# Antibody side chains at the surface of an Erythrobacteraceae transcriptional regulator

The target is a transcriptional regulator from Erythrobacteraceae, or possibly one domain of it: MDVRTRLATNMKALRKARGWSQEALADEAGLDRTYVSGIERKVKNPTITVIERIAVALGCPLGELLD

The starting antibody Fv, with its heavy (HC) and light (LC) chains each numbered sequentially: VH: EVQLQQSGPELVKPGASVKMSCKASGYTLTFQPMHWVKQKPGQGLEWIGFIRPIVDLTKYNEKFKGKATLTSDKSSSTAYMELSSLTSKDSAVYYCARGSGYEIYLDYWGQGTTLTVSS VL: DVLMTQTPLSLPVSLGDQASISCRSSQSLVDSEGYNNLEWYLQKPGQSPKLLIYKASNRASGVPDRFSGSGSGTDFTLKISRVEAEDLGVYYCFQRLISPRTFGGGTKLEIK

A model of the two together, with the target as the first chain:
């Protein structure tokens, strides 16, 4: 499974487990909702710093997002 | 136990700036955001913005851009808010409040800092 | 900005009464997952606000079950089944779906 698929799958699972919408995650990570949607649809290739902001917002290590 | 200790009351002249502090104890000011809220007597609550210190991310209510500046010092576990170009409309109690990491609601609040701007 | 209109502004009650507080938003608070992004906070006299309800109807930890939240979209209600002295103060609704996050104007629950 490629890294964009792992990120999309893991990010969606983690935010849904917290009861968060794409809007909520975007707001907490300082991103647009459409960018969060784009990551989940695998049409965005985010930078490592964007991934870090997502991980910090979710309160998880980068490995939980990327493994 | 989590505590947020805010700096003491401020009496300042119009046109000045003030920098107030919010010291976190019982946890490390890193991953969870610190929010700031304004309360004028009899007028309720206004959300100012938040800072996430570890990634240096700030987000502001548009009304407070240019008025408020949020910063932090992780080594002292302290969040700061600076208010500039003060007018009597800025006189209020200002709260810091921690965002819950899991539920993203404001779970712990400081005691408030009273700011009085008078000529 | 999303306008949050609370009614009534002041709600005088006797202890033991049922109380009902309304919050209306100028835009829907339903997100892409179907959750209502509406919270209720209580500020007791001389204290900082404290969370009561999140996602319109979920009680925060330690909040008695006499508090219940309901509603969806733009219309929300907080009910207190039997008011106790510790429930007195100002109640605020709060939304965080649409930037900037906004509070309602508050409803003061006070003794008749």

All structures and outcomes below are computed predictions, plausible but untested by experiment.

1. The swap LC Y35N is predicted to destabilize the complex relative to the starting design, which remains the template, the best design so far. In CDR-L1, the tyrosine rests against target G19, whereas asparagine only grazes it. Glycine leaves the backbone exposed, and a broad ring probably covers that surface better than a short amide can.

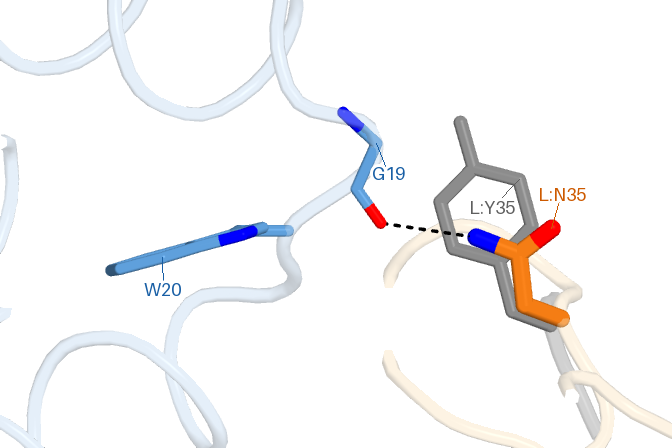
LC Y35N beside target G19 and W20, with the old side chain in gray, the new one in orange and target residues in blue. Throughout, dashed lines are the polar contacts of just the one model drawn; the description keeps to bonds found in a majority of the models.

2. HC P33S/F50I/I104F comes out far behind in the prediction. In the template, HC F50 lies against target E28, HC I104 meets target W20 and E28, and HC P33 just reaches E28. The candidate cannot be placed reliably, so its contacts are unknown. Reshaping three neighbors of one glutamate may spoil the fit, but no single swap can be blamed.

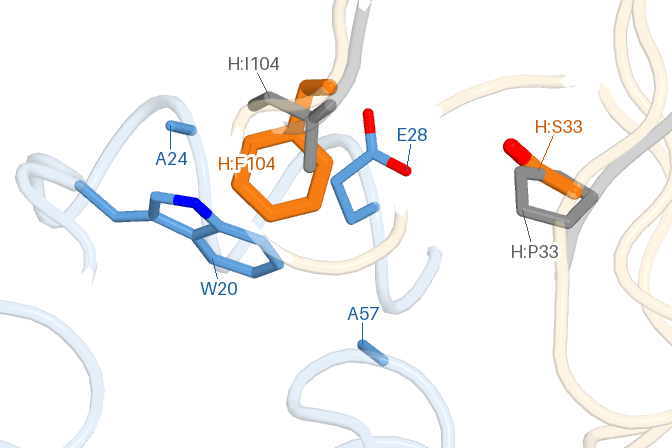
HC I104F and P33S near target W20, A24, E28 and A57, with the candidate laid onto the template's pose.

3. With HC F50V/R52E and LC D31Y, predicted affinity decreases sharply. HC R52 in CDR-H2 forms a salt bridge with target E28 and a hydrogen bond to its backbone, HC F50 touches the same residue, and LC D31 hydrogen-bonds to target S21. No dependable binding arrangement emerges for the candidate. Facing one glutamate with another is a plausible cause, although the other swaps may contribute.

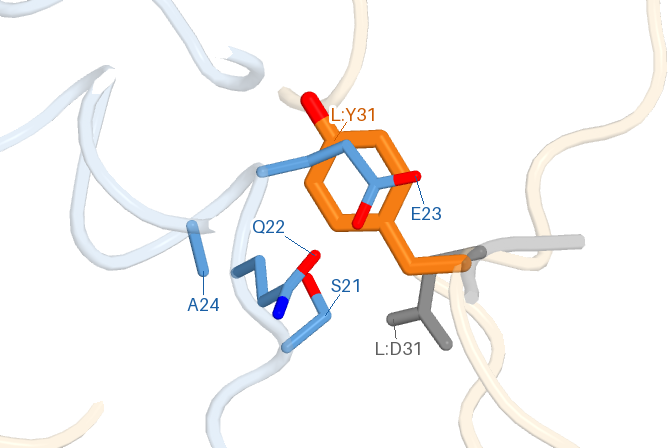
LC D31Y near target S21, Q22, E23 and A24, with the candidate laid onto the template's pose.

4. HC G99A is predicted to be advantageous and enters the template. Neither residue at this CDR-H3 position keeps in contact with the target. Elsewhere, HC F31 shifts from target V56 to G59, HC R52 gains contact with target V56, and HC Y102 gains target G59 while losing a hydrogen bond to the backbone of target A17. Alanine restricts backbone motion, so it may act by steadying the loop.

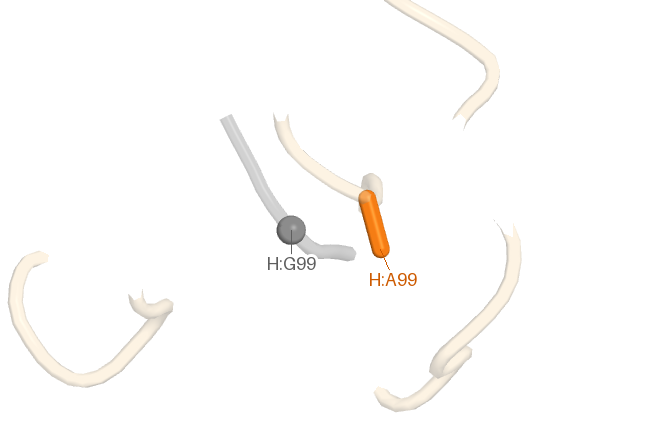
HC G99A, with no target residue close enough to be drawn.

5. HC Y102F with LC Y35F/K55E is predicted to be severely damaging. In the template, HC Y102 lies against target R18 and G59, LC Y35 covers target G19, and LC K55 donates a hydrogen bond to that glycine's backbone. The candidate's placement is uncertain. Glutamate cannot replace lysine as a donor, but two tyrosine hydroxyls also disappear, and the effects cannot be separated here.

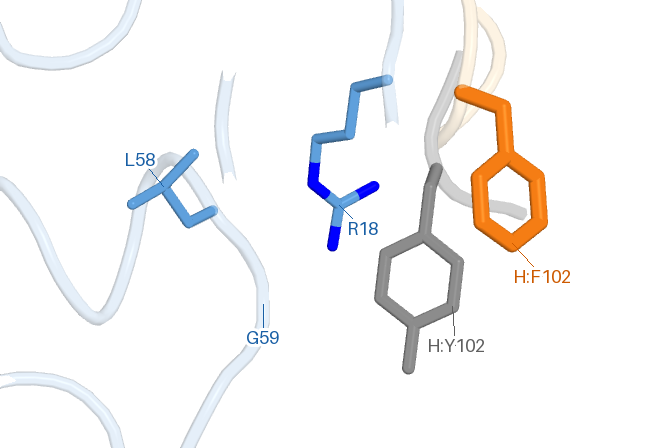
HC Y102F beside target R18, L58 and G59.

6. HC P33A is predicted to stabilize the complex and is carried forward. The CDR-H1 proline only brushes target E28, and alanine makes no lasting contact at all. The contacts do not explain the gain, though removing the proline ring could let the loop settle differently.

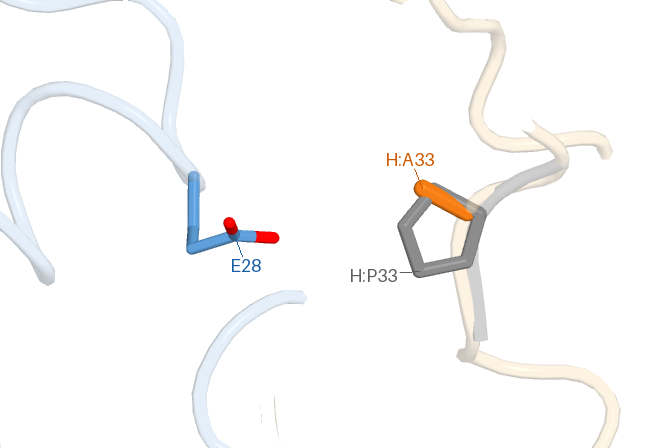
HC P33A near target E28.

7. The candidate bearing HC T30N/I54K and LC N36Q comes out ahead in the prediction and becomes the template. HC position 54 leans on target V56 as either isoleucine or lysine, presumably because lysine also offers a stretch of hydrocarbon. The other two positions have no stable target contact before or after, and HC L57 loses a contact with target R53. The source of the gain is unclear.

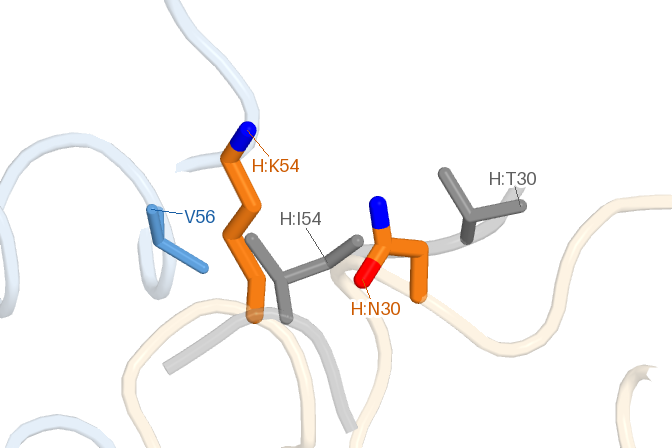
HC I54K and T30N, shown with target V56.

8. HC F31K with LC D31S/E33D is predicted to destabilize the complex greatly. HC position 31 still meets target V56, but CDR-L1 gives up several interactions. Serine at LC 31 lacks the aspartate's hydrogen bond to target S21, and the shortened acid at LC 33 keeps its salt bridge to target R15 but loses the one to K16. This thinner polar network probably contributes, though no swap is isolated.

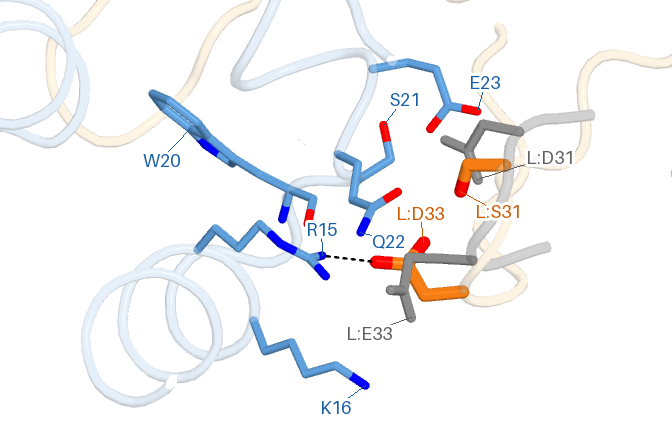
LC E33D and D31S beside target R15, K16, S21 and E23.

9. Predicted affinity decreases with HC L57F. The CDR-H2 leucine fits against target A29 and G30, where a helix gives way to a loop, while phenylalanine retains only G30. Both side chains are hydrophobic, which suggests that the branched shape suits this corner better than a flat ring.

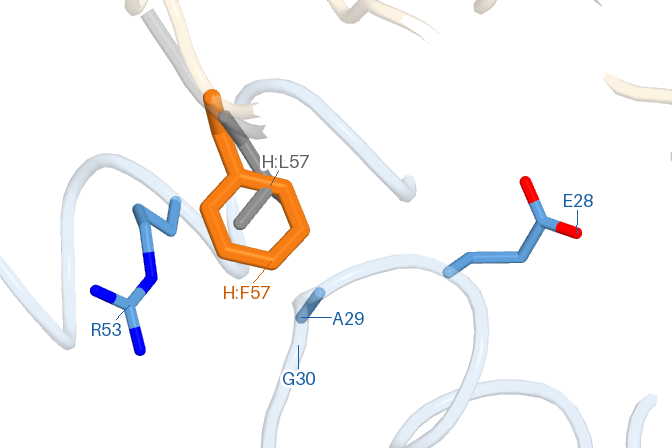
HC L57F near target E28, A29, G30 and R53.

10. HC R52N is predicted to be very harmful. Arginine holds target E28 by both a salt bridge and a hydrogen bond to its backbone, and it lies along target V56 and A57. Asparagine merely skims V56, and HC F50 also loses its contact with target E28. As a lone swap, this is good evidence that the position depends on arginine's reach, its charge, or both.

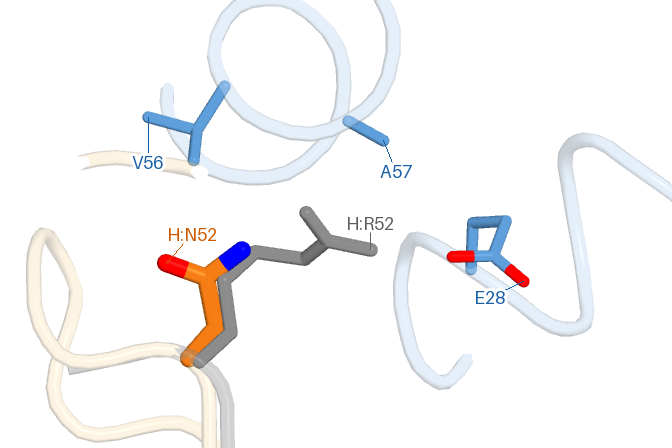
HC R52N beside target E28, V56 and A57.

11. HC F50L with LC E33D comes out behind in the prediction. Leucine loses the ring's contact with target E28. The new aspartate keeps both salt bridges to target R15 and K16 this time and adds a hydrogen bond to the backbone of target Q22, but it approaches the like charge of target E23. LC Y35 also gains contact with target S21, and LC R96 a salt bridge with target D27. Lost packing, repulsion or both apparently outweigh these additions.

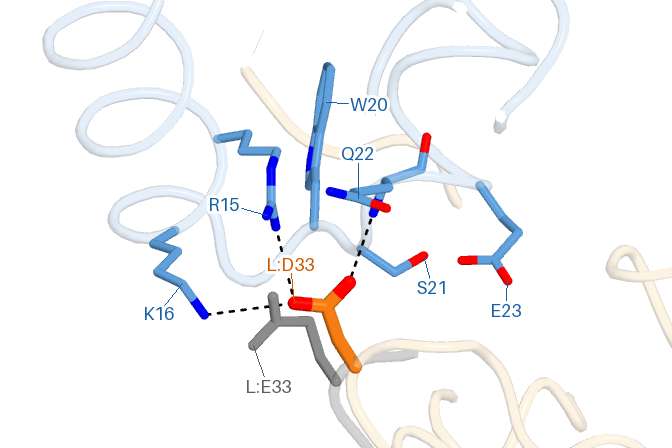
LC E33D among target R15, K16, S21, Q22 and E23.

12. LC I98Q is predicted to be tolerated, with essentially no change, and the template keeps its isoleucine. Neither side chain at this CDR-L3 position engages the target steadily, which probably explains why a polar residue serves about as well as a hydrophobic one.

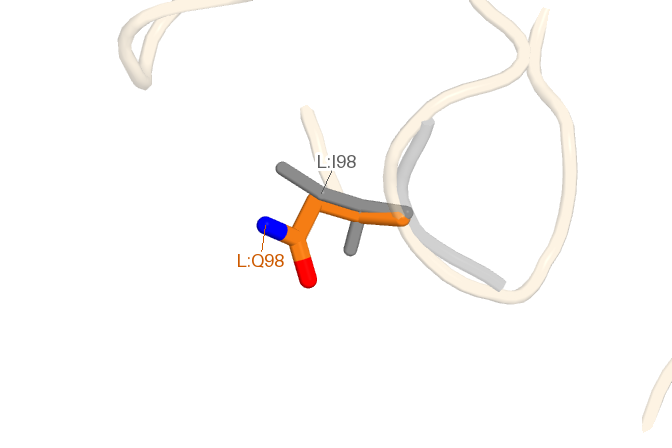
LC I98Q, with no target residue near enough to show.

13. With LC D31Q alone, predicted affinity decreases steeply. The aspartate sits against target S21 and hydrogen-bonds to it, despite lying near the negative charge of target E23. Glutamine would remove that repulsion, yet the candidate has no trustworthy modelled position. Together with the candidates carrying tyrosine or serine here, this suggests that the site needs the particular geometry of a short carboxylate.

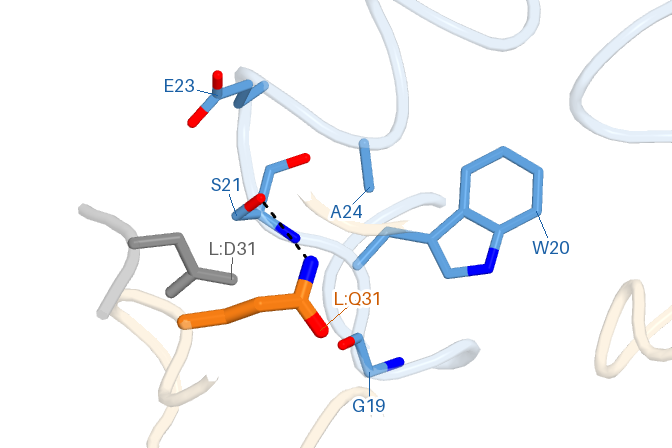
LC D31Q near target G19, W20, S21, E23 and A24.

14. HC L29E/D107A is predicted to be helpful, and both swaps join the template. These positions, in CDR-H1 and CDR-H3 respectively, have no persistent target contact before or after. HC L57 does regain its contact with target R53. An indirect effect on loop shape or charge distribution is possible, but neither swap can be credited individually.

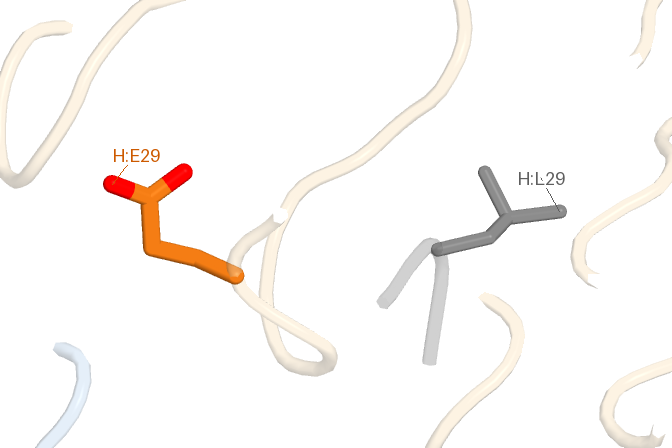
HC L29E, with the earlier binder laid onto the new pose and no target residue close enough to be drawn.

15. HC I104V with LC K55R is predicted to be damaging. Valine still meets target W20 and E28, but arginine loses the lysine's hydrogen bond to the backbone of target G19. LC Y35 also parts from target W20, while HC Y102 gains target L58. A poorer fit along the target's G19–W20 loop is a reasonable explanation, although valine's smaller surface may also matter.

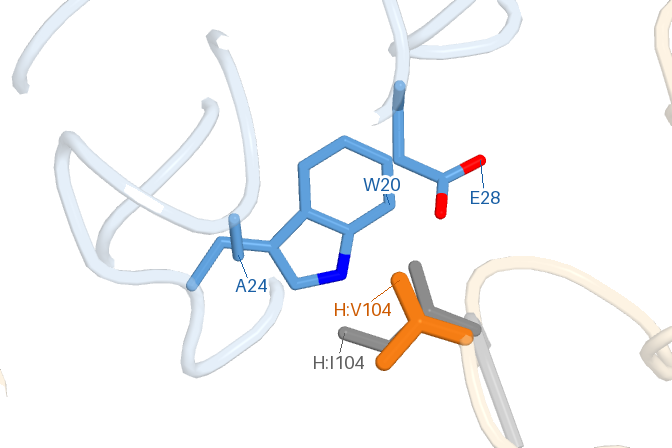
HC I104V beside target W20, A24 and E28.

16. HC V55Y/Y102W comes out far behind in the prediction. HC V55 nestles against target E52, R53 and V56 on one helix, and tyrosine loses R53. Tryptophan preserves the contacts of HC Y102 and adds target L58, but LC Y35 loses target W20. One or both larger rings may push the surfaces out of register.

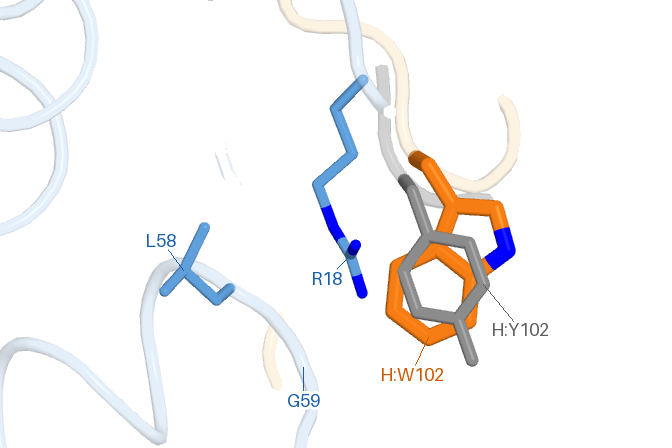
HC Y102W near target R18, L58 and G59.

17. HC Y102F on its own is predicted to be harmless, about level with the template, which keeps tyrosine. Phenylalanine maintains the contacts with target R18 and G59, and its backbone still hydrogen-bonds to target W20. The hydroxyl thus appears dispensable. This points toward LC Y35F/K55E as the trouble in candidate 5, although the template has changed since then.

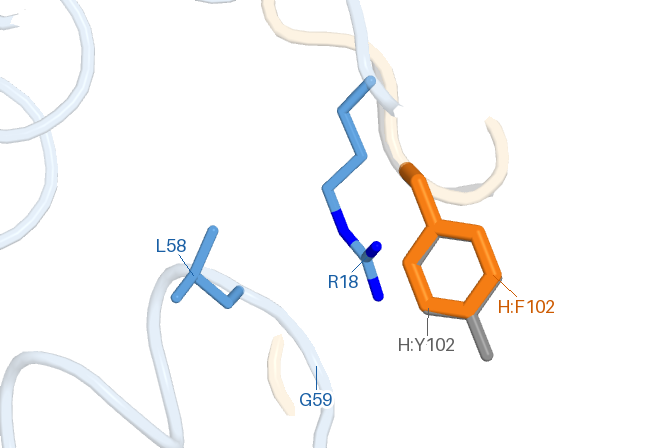
HC Y102F shown with target R18, L58 and G59.

The best design is candidate 14, which comes out far ahead of the start in the prediction and has a confidently modelled interface. It carries HC L29E/T30N/P33A/I54K/G99A/D107A and LC N36Q.

Its sequence is: VH: EVQLQQSGPELVKPGASVKMSCKASGYTENFQAMHWVKQKPGQGLEWIGFIRPKVDLTKYNEKFKGKATLTSDKSSSTAYMELSSLTSKDSAVYYCARASGYEIYLAYWGQGTTLTVSS VL: DVLMTQTPLSLPVSLGDQASISCRSSQSLVDSEGYQNLEWYLQKPGQSPKLLIYKASNRASGVPDRFSGSGSGTDFTLKISRVEAEDLGVYYCFQRLISPRTFGGGTKLEIK

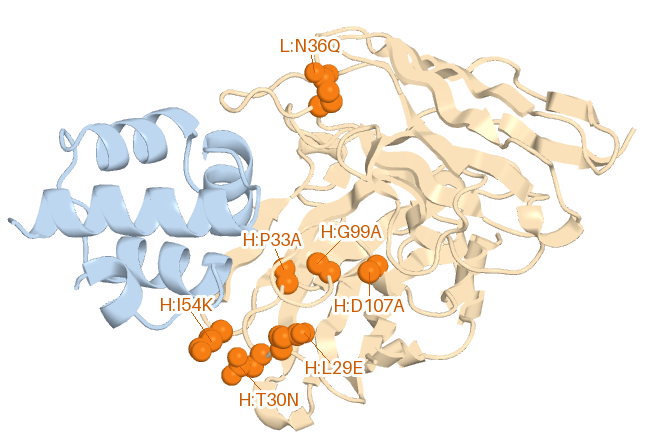
The whole final complex, with the target in pale blue, the binder in pale orange and side chains that differ from the start as orange spheres.

The predictions favor a binder that meets target D27 and E28 with positive charge. HC R52 has the clearest support, and HC K59, LC R96 and LC R101 add modelled salt bridges. On the target's neighboring stretch, they favor aspartate at LC 31 for S21, glutamate at LC 33 for R15 and K16, and a ring at LC 35 with lysine at LC 55 for G19. LC S32 and L97 engage target E23.

For packing, the predictions favor phenylalanine at HC 50, isoleucine at HC 104, compact branched residues at HC 55 and 57, and tyrosine or phenylalanine at HC 102, though several of these preferences rest on combined swaps. They argue against shortening HC R52 or LC Y35, replacing LC D31, or adding bulky rings to the contact surface. The predicted gains come from preserving these contacts while adjusting loop positions that mostly lie outside the interface.